Client: The target is the very-short-patch-repair endonuclease from Prevotellaceae: MLPTRISNLIYSKEQRQQLRKEATPAERILWRHLQKRQVEGLKFRRQHGISLYVLDFYCPEIKLCIEADGAVHDTPEAREHDLERTRLLESNGIKVIRFRNEEIENNIEDVIQVIRKVARDRLAHAGIHPEKP

The starting antibody Fv is: VH: QVQLQQSGPRLVRPSQTLSLTCAISGDSVSSTGANWSWIRQSPSRGLEWLGRTSYYGKWRNYYAVSVKSRITVNPDTSRNQFTLQLNSVTPEDTALYYCARRGSSKDGSFYFAYWGQGTLVTVSS VL: QSALTQPASVSGSPGQSITISCTGTSSDIGAYDLVSWYQQHPDKAPKVLLYDVSKRPSGVSSRFSGSKSGNTASLTISGLQAEDQADYHCSSLDTSRGWVFGGGTKLTVL

Predicted complex (target, then binder):
Amino acid sequence: MLPTRISNLIYSKEQRQQLRKEATPAERILWRHLQKRQVEGLKFRRQHGISLYVLDFYCPEIKLCIEADGAVHDTPEAREHDLERTRLLESNGIKVIRFRNEEIENNIEDVIQVIRKVARDRLAHAGIHPEKP
Amino acid sequence: QVQLQQSGPRLVRPSQTLSLTCAISGDSVSSTGANWSWIRQSPSRGLEWLGRTSYYGKWRNYYAVSVKSRITVNPDTSRNQFTLQLNSVTPEDTALYYCARRGSSKDGSFYFAYWGQGTLVTVSS
Amino acid sequence: QSALTQPASVSGSPGQSITISCTGTSSDIGAYDLVSWYQQHPDKAPKVLLYDVSKRPSGVSSRFSGSKSGNTASLTISGLQAEDQADYHCSSLDTSRGWVFGGGTKLTVL
Repeated sequence: MLPTRISNLIYSKEQRQQLRKEATPAERILWRHLQKRQVEGLKFRRQHGISLYVLDFYCPEIKLCIEADGAVHDTPEAREHDLERTRLLESNGIKVIRFRNEEIENNIEDVIQVIRKVARDRLAHAGIHPEKP
Repeated sequence: QVQLQQSGPRLVRPSQTLSLTCAISGDSVSSTGANWSWIRQSPSRGLEWLGRTSYYGKWRNYYAVSVKSRITVNPDTSRNQFTLQLNSVTPEDTALYYCARRGSSKDGSFYFAYWGQGTLVTVSS
Repeated sequence: QSALTQPASVSGSPGQSITISCTGTSSDIGAYDLVSWYQQHPDKAPKVLLYDVSKRPSGVSSRFSGSKSGNTASLTISGLQAEDQADYHCSSLDTSRGWVFGGGTKLTVL
């Protein structure tokens, strides 16, 4: 009987290599505002691994993923990969919100307001309202 | 209760600068987190968000890509108002212009709850 | 033209229900749950009916309801009344364009 963690070890190794890369300017700005429980008292983690994917910022308590996106590559392959990633995260109850790097760098206060709003909504549902009514 | 009162000219010549003012009562333009926007409406484009200013210890501006090279939104704390300047106008800028406030402090919702009365600006020779 | 696609017009009879669609992309409707709907009567500023996809501000009738599936949001008006005759606009936060709006839908109550 094979250990259930073998496939995770293989994929996690590749994803761990990505985690060692330096943060972009947008990621540094966003982390400055998320760290130390500054948003609704919630703990965010940087570069959280799940399955084959690395999430830029993740809060396990409310299953919220926040991602800083650079330029959009609008090819069929990139869009198909994004769709599969979204389906996986949604099937695990993870909400993903994305901000362009330019918005984070130039509009961080509004970005944080959006994040606070989403966090409040999910806190309201975490103990009372499961995904199904 | 928040009220927004607009003023400014209704006719502007091509290549000139369109300037509109939105006076605020019942709130402060420097209220933290409040978002003071300009939105215009035309038959061909419908409603179009142009940009905004907001205060979070510093003034921050954010403009729609379509106009960002020509637009400025400025707060005026002494008169409790904010302004729109749109440079180098063409007839395509003919529209009904609204100022609006977003970021209701009561529930943190993201919608435009307060609108000015609208100013129809015609750009014509 | 507009960033979000709405039907140009819809009609219904008093007492009936109608639905107005608002279709975008994964960068707007599909990106956040920050969809709002505005009612606009002639010569009036828009008035918010729904926010956060389905929430109603105080004072808005429960006849107005909203939903979202993928990149499409919907406004449903039940029990149509004469005063519902107006233009309806959807709006969403976009990942890079600020706020985007639909082209508007003219509702005629027959």

Consultant: All structures and binding effects discussed here are computed, not measured at the bench.

Client: With the heavy chain (HC) and light chain (LC) each numbered sequentially, what does HC Y56F/R60Y do?

Consultant: In CDR-H2, HC Tyr56 rests against target Glu109 and hydrogen-bonds to Asp110, while HC Arg60 forms a salt bridge with Glu109. Predicted affinity falls, and no reliable binding pose emerges. A bulky ring may fit poorly at HC position 60, though the paired edits obscure the cause. The start remains the running best.

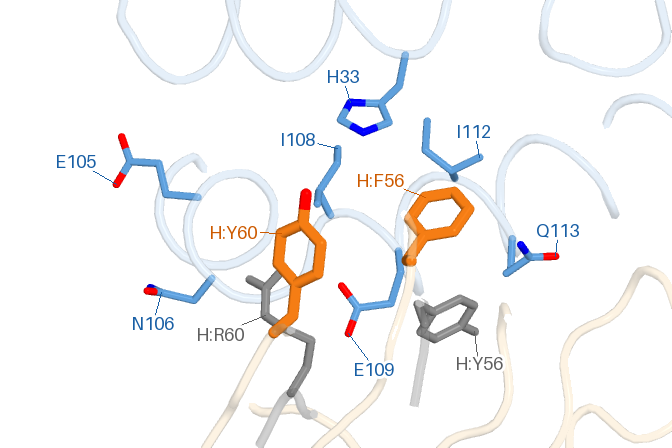
HC Y56F/R60Y near target Asn106, Glu109 and Gln113, with old side chains gray, new ones orange and target residues blue. Here and below, any dashes link polar atoms that lie close in one sampled model; some don't hold up in repeat predictions, and the text doesn't count them.

Client: What about HC R60K with LC S96F?

Consultant: HC Arg60 pairs with target Glu109, and LC Ser96 in CDR-L3 touches target Arg100. Predicted affinity is essentially unchanged, so neither edit is kept. The pose shifts: the lysine meets target Asn106, and the phenylalanine only grazes Asp69 and Arg100. Contacts gained and lost elsewhere may cancel out.

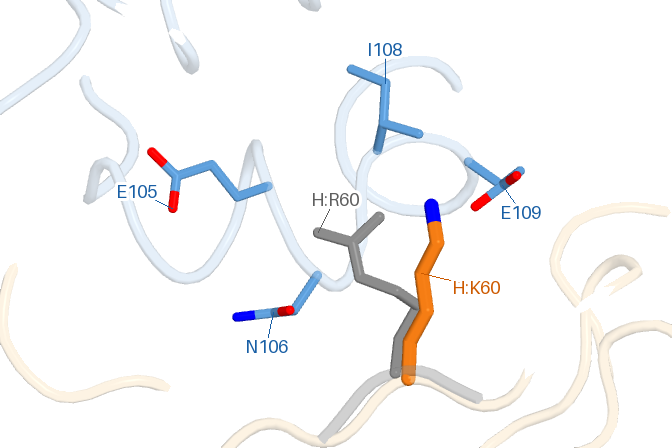
HC R60K near target Asn106 and Glu109, with the old binder laid onto the new pose.

Client: How does LC L93Y fare?

Consultant: LC Leu93 in CDR-L3 hardly reaches target Val114. Predicted affinity rises, making this variant the running best. The tyrosine lies against target Phe99, Glu103 and Val114 and hydrogen-bonds to Glu103. Its ring probably fills a partly hydrophobic space while its hydroxyl reaches the acidic edge.

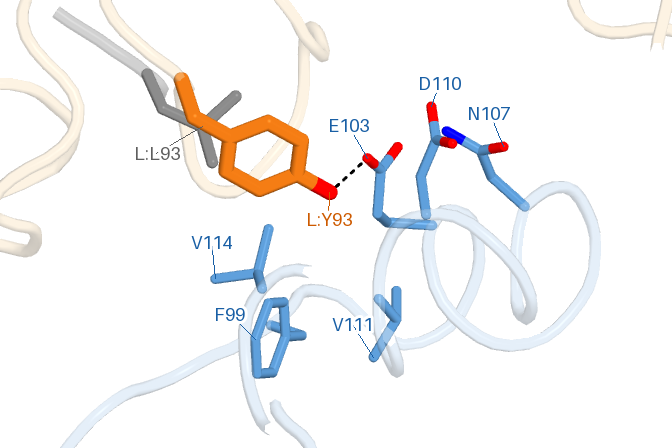
LC L93Y among target Phe99, Glu103 and Val114.

Client: And LC D52P/Y93V?

Consultant: LC Asp52 in CDR-L2 forms a salt bridge with target Lys117, and LC Tyr93 holds the contacts just described. The calculation strongly disfavors this variant and finds no dependable pose. Proline has no charge and valine lacks the ring and hydroxyl, so either could be responsible.

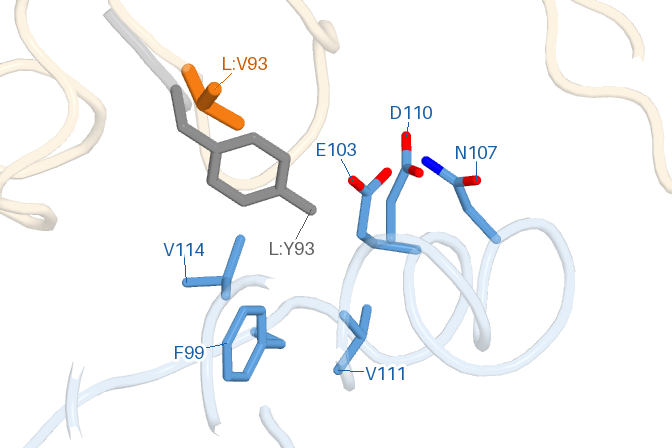
LC Y93V near target Phe99, Glu103 and Val114, with the variant laid onto the earlier pose.

Client: What happens with HC R52N/Y56N?

Consultant: HC Arg52 in CDR-H2 hydrogen-bonds to target Asn107, and HC Tyr56 leans on target Glu109. Predicted affinity falls steeply, leaving the binding geometry uncertain. The asparagines may be too short to replace a long, positive side chain and a broad ring beside this acidic patch.

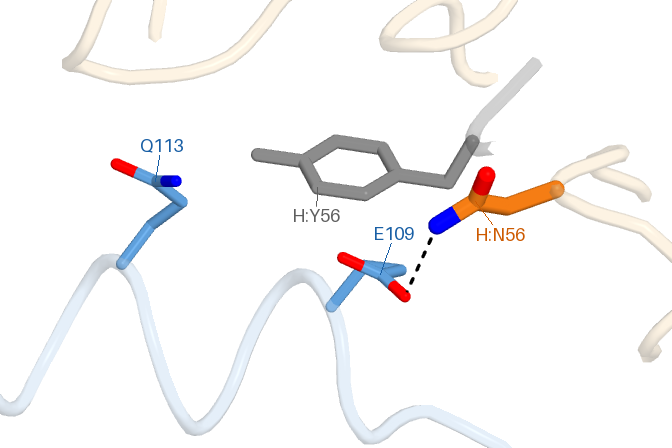
HC Y56N beside target Glu109 and Gln113.

Client: What does HC S105P/K106E do?

Consultant: In CDR-H3, HC Ser105 hydrogen-bonds to target Gln113, and HC Lys106 lies against target Arg116. Predicted affinity rises sharply, and both edits join the running best. The proline nestles against target Gln113, Arg116 and Lys117, and the glutamate forms a salt bridge with Arg116. Elsewhere, the HC Gly33 backbone gains a hydrogen bond to target Gln113. A stiffer loop and a complementary charge plausibly help, but this variant cannot divide the credit.

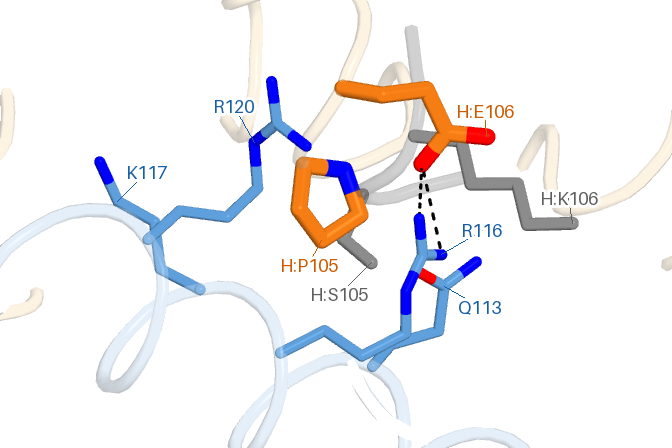
HC S105P/K106E alongside target Gln113, Arg116 and Lys117.

Client: How about HC Y56M/F110G?

Consultant: HC Tyr56 now contacts target Glu109, Asp110 and Gln113, while HC Phe110 in CDR-H3 covers target Gln113, Val114 and Lys117. The pair is heavily disfavored by the calculation, with no convincing pose. Removing both rings probably strips away packing against the target helix.

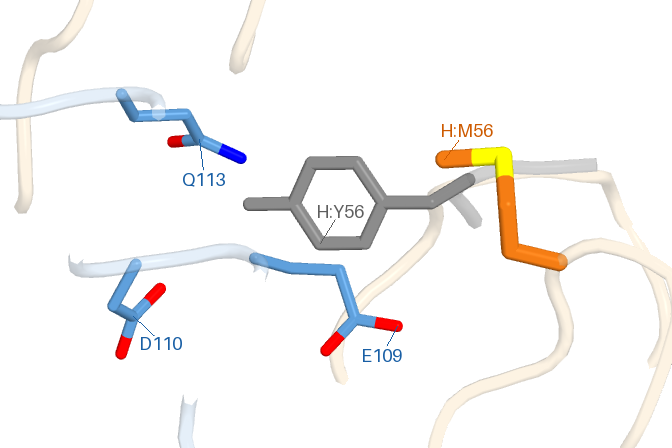
HC Y56M near target Glu109, Asp110 and Gln113.

Client: And HC P105S alone?

Consultant: HC Pro105 sits against target Gln113, Arg116 and Lys117. There is a large fall in predicted affinity. Serine contacts only Gln113, and HC Arg52 and HC Tyr56 lose their bonds to target Asp110. This isolates a contribution from proline, likely through both packing and loop shape.

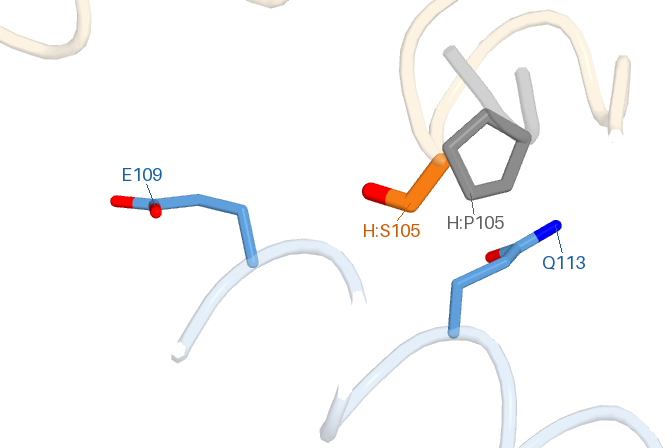
HC P105S near target Glu109 and Gln113, with the old binder laid onto the new pose.

Client: What comes of HC R52H with LC Y93E?

Consultant: HC Arg52 bonds to target Asn107 and Asp110, and LC Tyr93 engages target Glu103 and Val114. Predicted affinity falls a long way, and the complex cannot be placed reliably. Histidine is mostly neutral, and glutamate would bring negative charge near target Glu103, so both may spoil the charge match.

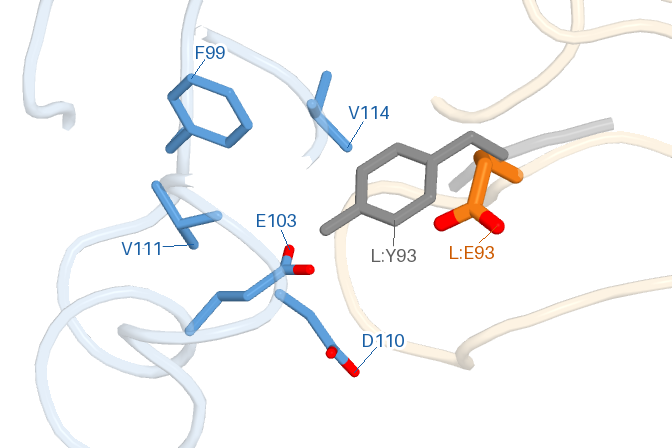
LC Y93E near target Phe99, Glu103 and Val114, with the variant laid onto the earlier pose.

Client: What about HC Y56F/R60S?

Consultant: HC Tyr56 touches target Glu109 and Gln113 and hydrogen-bonds to Asp110, while HC Arg60 has its salt bridge to Glu109. The calculation favors this variant, which becomes the running best. Phenylalanine preserves the ring contacts, serine hydrogen-bonds to target Glu109, and CDR-L3 gains contacts with target Phe99 and Arg100. The tyrosine hydroxyl and the salt bridge thus appear dispensable. Since HC Y56F/R60Y is disfavored, size at position 60 may matter, although the backgrounds also differ.

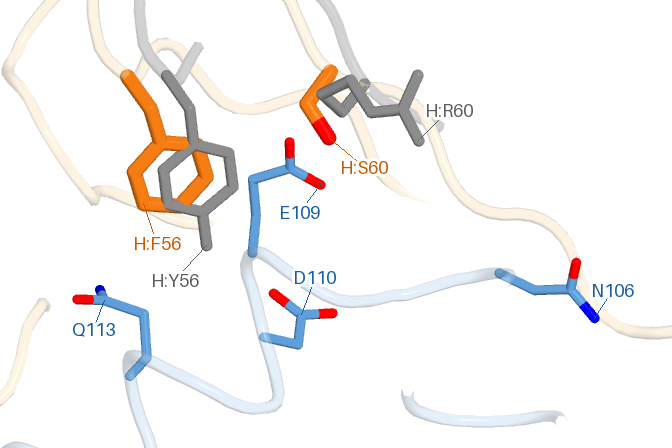
HC Y56F/R60S beside target Asn106, Glu109, Asp110 and Gln113.

Client: How does HC E106D with LC D33G compare?

Consultant: Both old residues form salt bridges, HC Glu106 with target Arg116 and LC Asp33 in CDR-L1 with target Lys95. Predicted affinity falls sharply. Both bridges vanish, with the new aspartate just brushing target Gln113 and the glycine skimming Lys117. Keeping a charge may not suffice without the reach, though neither edit is isolated.

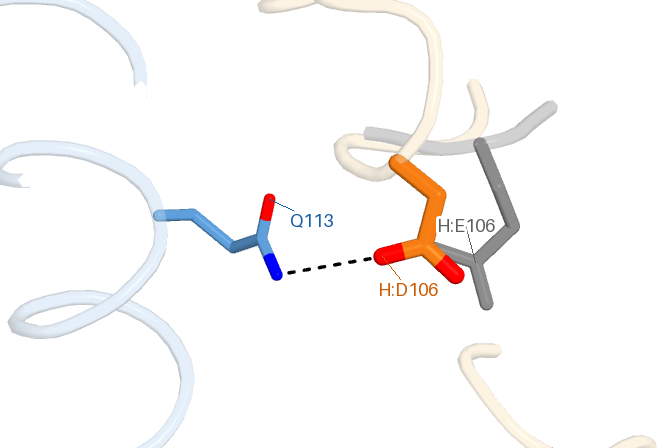
HC E106D near target Gln113, with the old binder laid onto the new pose.

Client: What does HC P105S do in the current running best?

Consultant: HC Pro105 still meets target Gln113, Arg116 and Lys117. Predicted affinity falls again, though less steeply. Serine hydrogen-bonds to Gln113 and touches Lys117 but misses Arg116, and LC Asp33 loses its bridge to target Lys95. The added hydrogen bonds apparently cannot replace proline's fit.

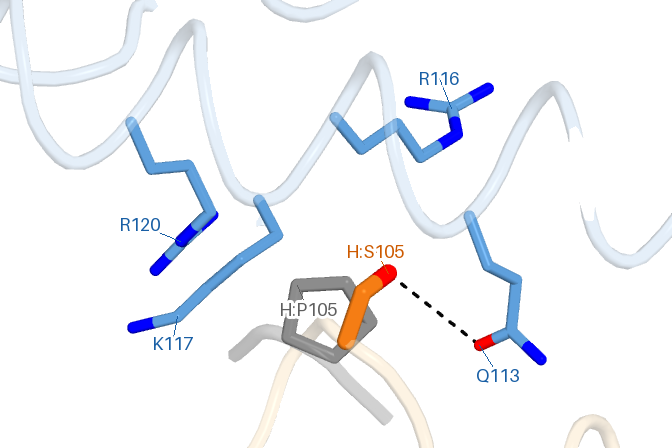
HC P105S alongside target Gln113, Arg116 and Lys117.

Client: And HC R52D with LC D52E?

Consultant: HC Arg52 bonds to target Asn107 and Asp110, while LC Asp52 pairs with target Lys117 close to Asp121. This variant is strongly disfavored by the calculation and has no trustworthy pose. The new aspartate probably repels target Asp110, and the longer glutamate might approach Asp121 too closely.

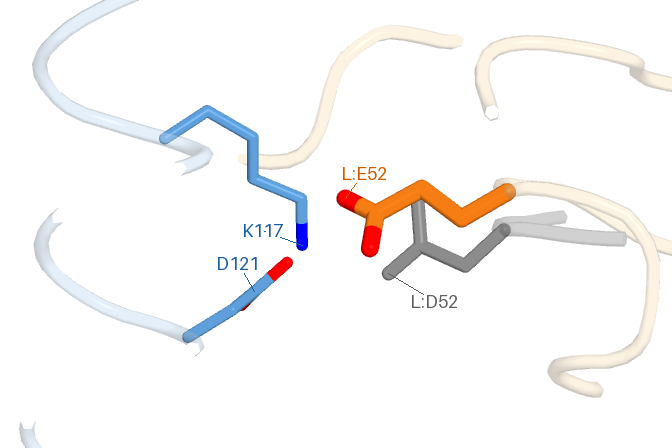
LC D52E near target Lys117 and Asp121, with the variant laid onto the earlier pose.

Client: What happens with HC S104M/E106G?

Consultant: In CDR-H3, HC Ser104 only grazes target Gln113, whereas HC Glu106 bridges to target Arg116. The fall in predicted affinity is large. Neither new residue keeps a consistent hold on the target. Losing the bridge is a plausible cause, but glycine's flexibility or methionine's bulk could also disturb the loop.

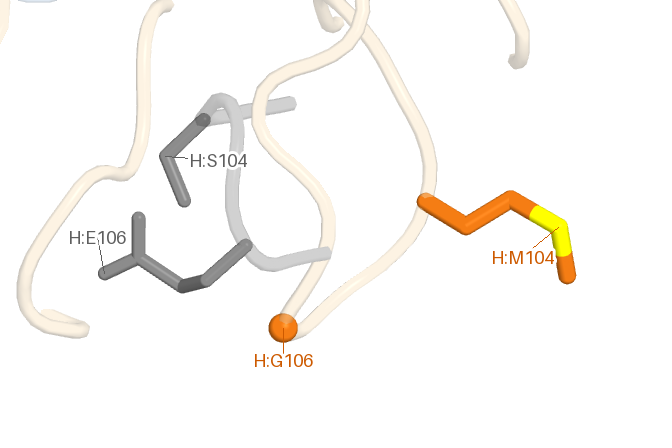
HC S104M/E106G, with the old binder laid onto the new pose and no target residue close enough to draw.

Client: How about HC S60G/R102N?

Consultant: HC Ser60 hydrogen-bonds to target Glu109, and HC Arg102 in CDR-H3 makes only glancing contact with target Asp110 and Gln113. Predicted affinity falls greatly, with no settled pose. Those modest contacts do not readily explain so large an effect; loop shape or the arginine's charge near Asp110 may matter.

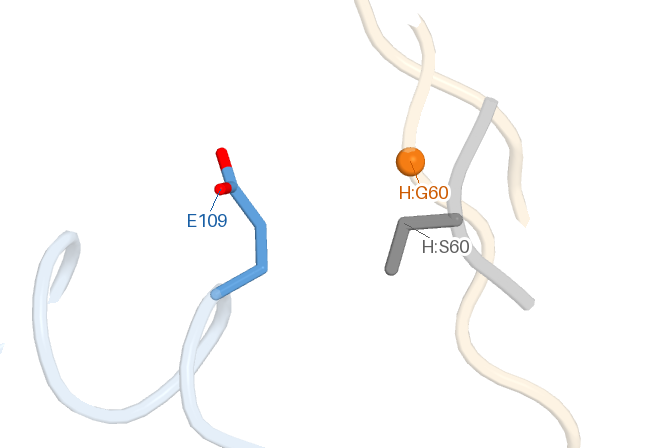
HC S60G beside target Glu109.

Client: What does LC G98Q do?

Consultant: LC Gly98 in CDR-L3 hydrogen-bonds through its backbone to target Glu103. The calculation strongly disfavors the edit and yields no clear pose. There may be no room for a side chain, or the loop may need backbone angles that glycine adopts most easily.

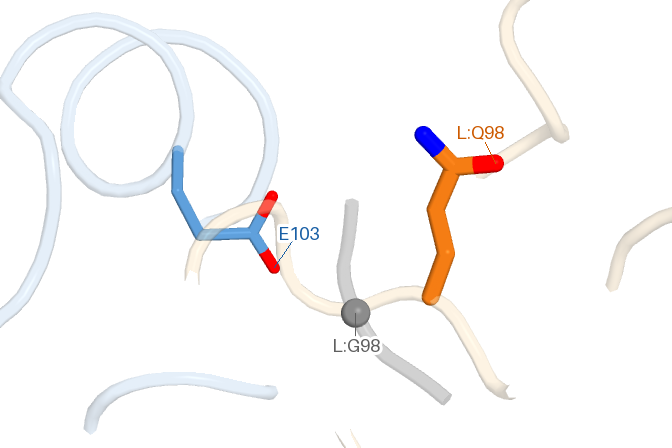
LC G98Q near target Glu103, with the variant laid onto the earlier pose.

Client: And HC S60R with LC T95I?

Consultant: HC Ser60 bonds to target Glu109, and LC Thr95 in CDR-L3 shares a backbone-to-backbone hydrogen bond with target Arg100. Predicted affinity falls steeply. Arginine regains the Glu109 salt bridge, and isoleucine trades the backbone bond for contact with target Phe99, Glu103 and Val111. Meanwhile, HC Gly33, Phe56 and Pro105 lose contacts with target Gln113, suggesting that local gains come at the expense of the wider fit.

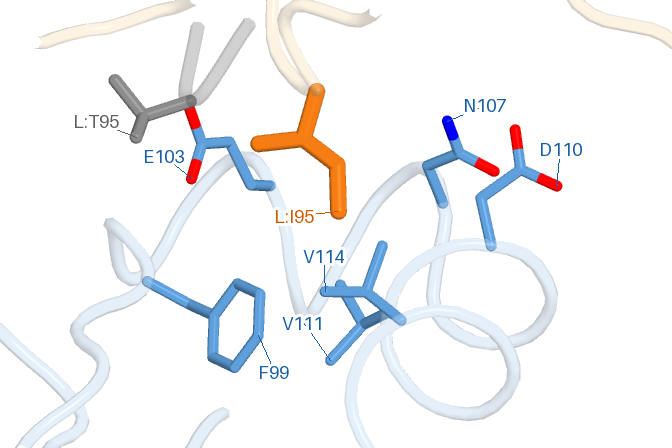
LC T95I near target Phe99, Glu103 and Val111, with the old binder laid onto the new pose.

Client: Which design comes out best overall?

Consultant: The one carrying HC Y56F/R60S/S105P/K106E and LC L93Y, with predicted affinity far above the start: VH: QVQLQQSGPRLVRPSQTLSLTCAISGDSVSSTGANWSWIRQSPSRGLEWLGRTSYFGKWSNYYAVSVKSRITVNPDTSRNQFTLQLNSVTPEDTALYYCARRGSPEDGSFYFAYWGQGTLVTVSS VL: QSALTQPASVSGSPGQSITISCTGTSSDIGAYDLVSWYQQHPDKAPKVLLYDVSKRPSGVSSRFSGSKSGNTASLTISGLQAEDQADYHCSSYDTSRGWVFGGGTKLTVL

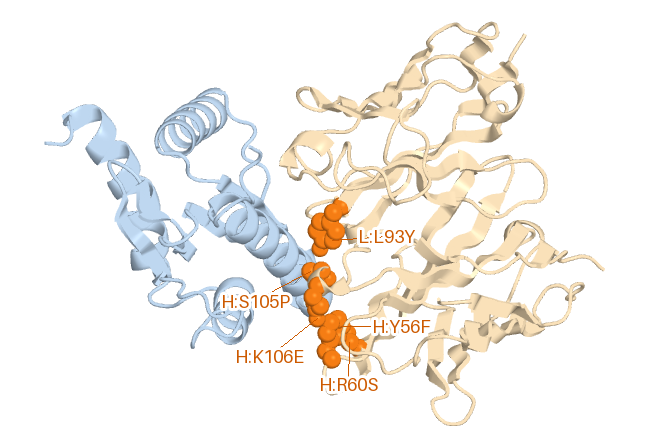
The whole final complex, with the target pale blue, the binder pale orange and side chains that differ from the start as orange spheres.

Client: What does this target want from a binder?

Consultant: The predictions favor rings laid against the target's surface. The clearest cases, isolated by single edits, are LC Tyr93 against target Phe99, Glu103 and Val114, and HC Pro105 against target Gln113, Arg116 and Lys117. HC Phe56, HC Phe110 and LC Leu34 extend the modelled packing along that helix, while LC Tyr32, never varied, covers target Ile97 and Phe99.

They also favor matched charges, though that evidence comes from paired edits. HC Arg52 faces target Asp110, with HC Arg102 nearby, while HC Glu106, LC Asp52 and LC Asp33 meet target Arg116, Lys117 and Lys95, respectively. A small, polar serine suffices at HC position 60, and LC Thr95 and Gly98 supply backbone hydrogen bonds.

On these predictions, avoid stripping out the rings, shortening or removing the acids that reach basic target residues, placing acids beside target Glu103 or Asp110, and adding bulk at LC Gly98.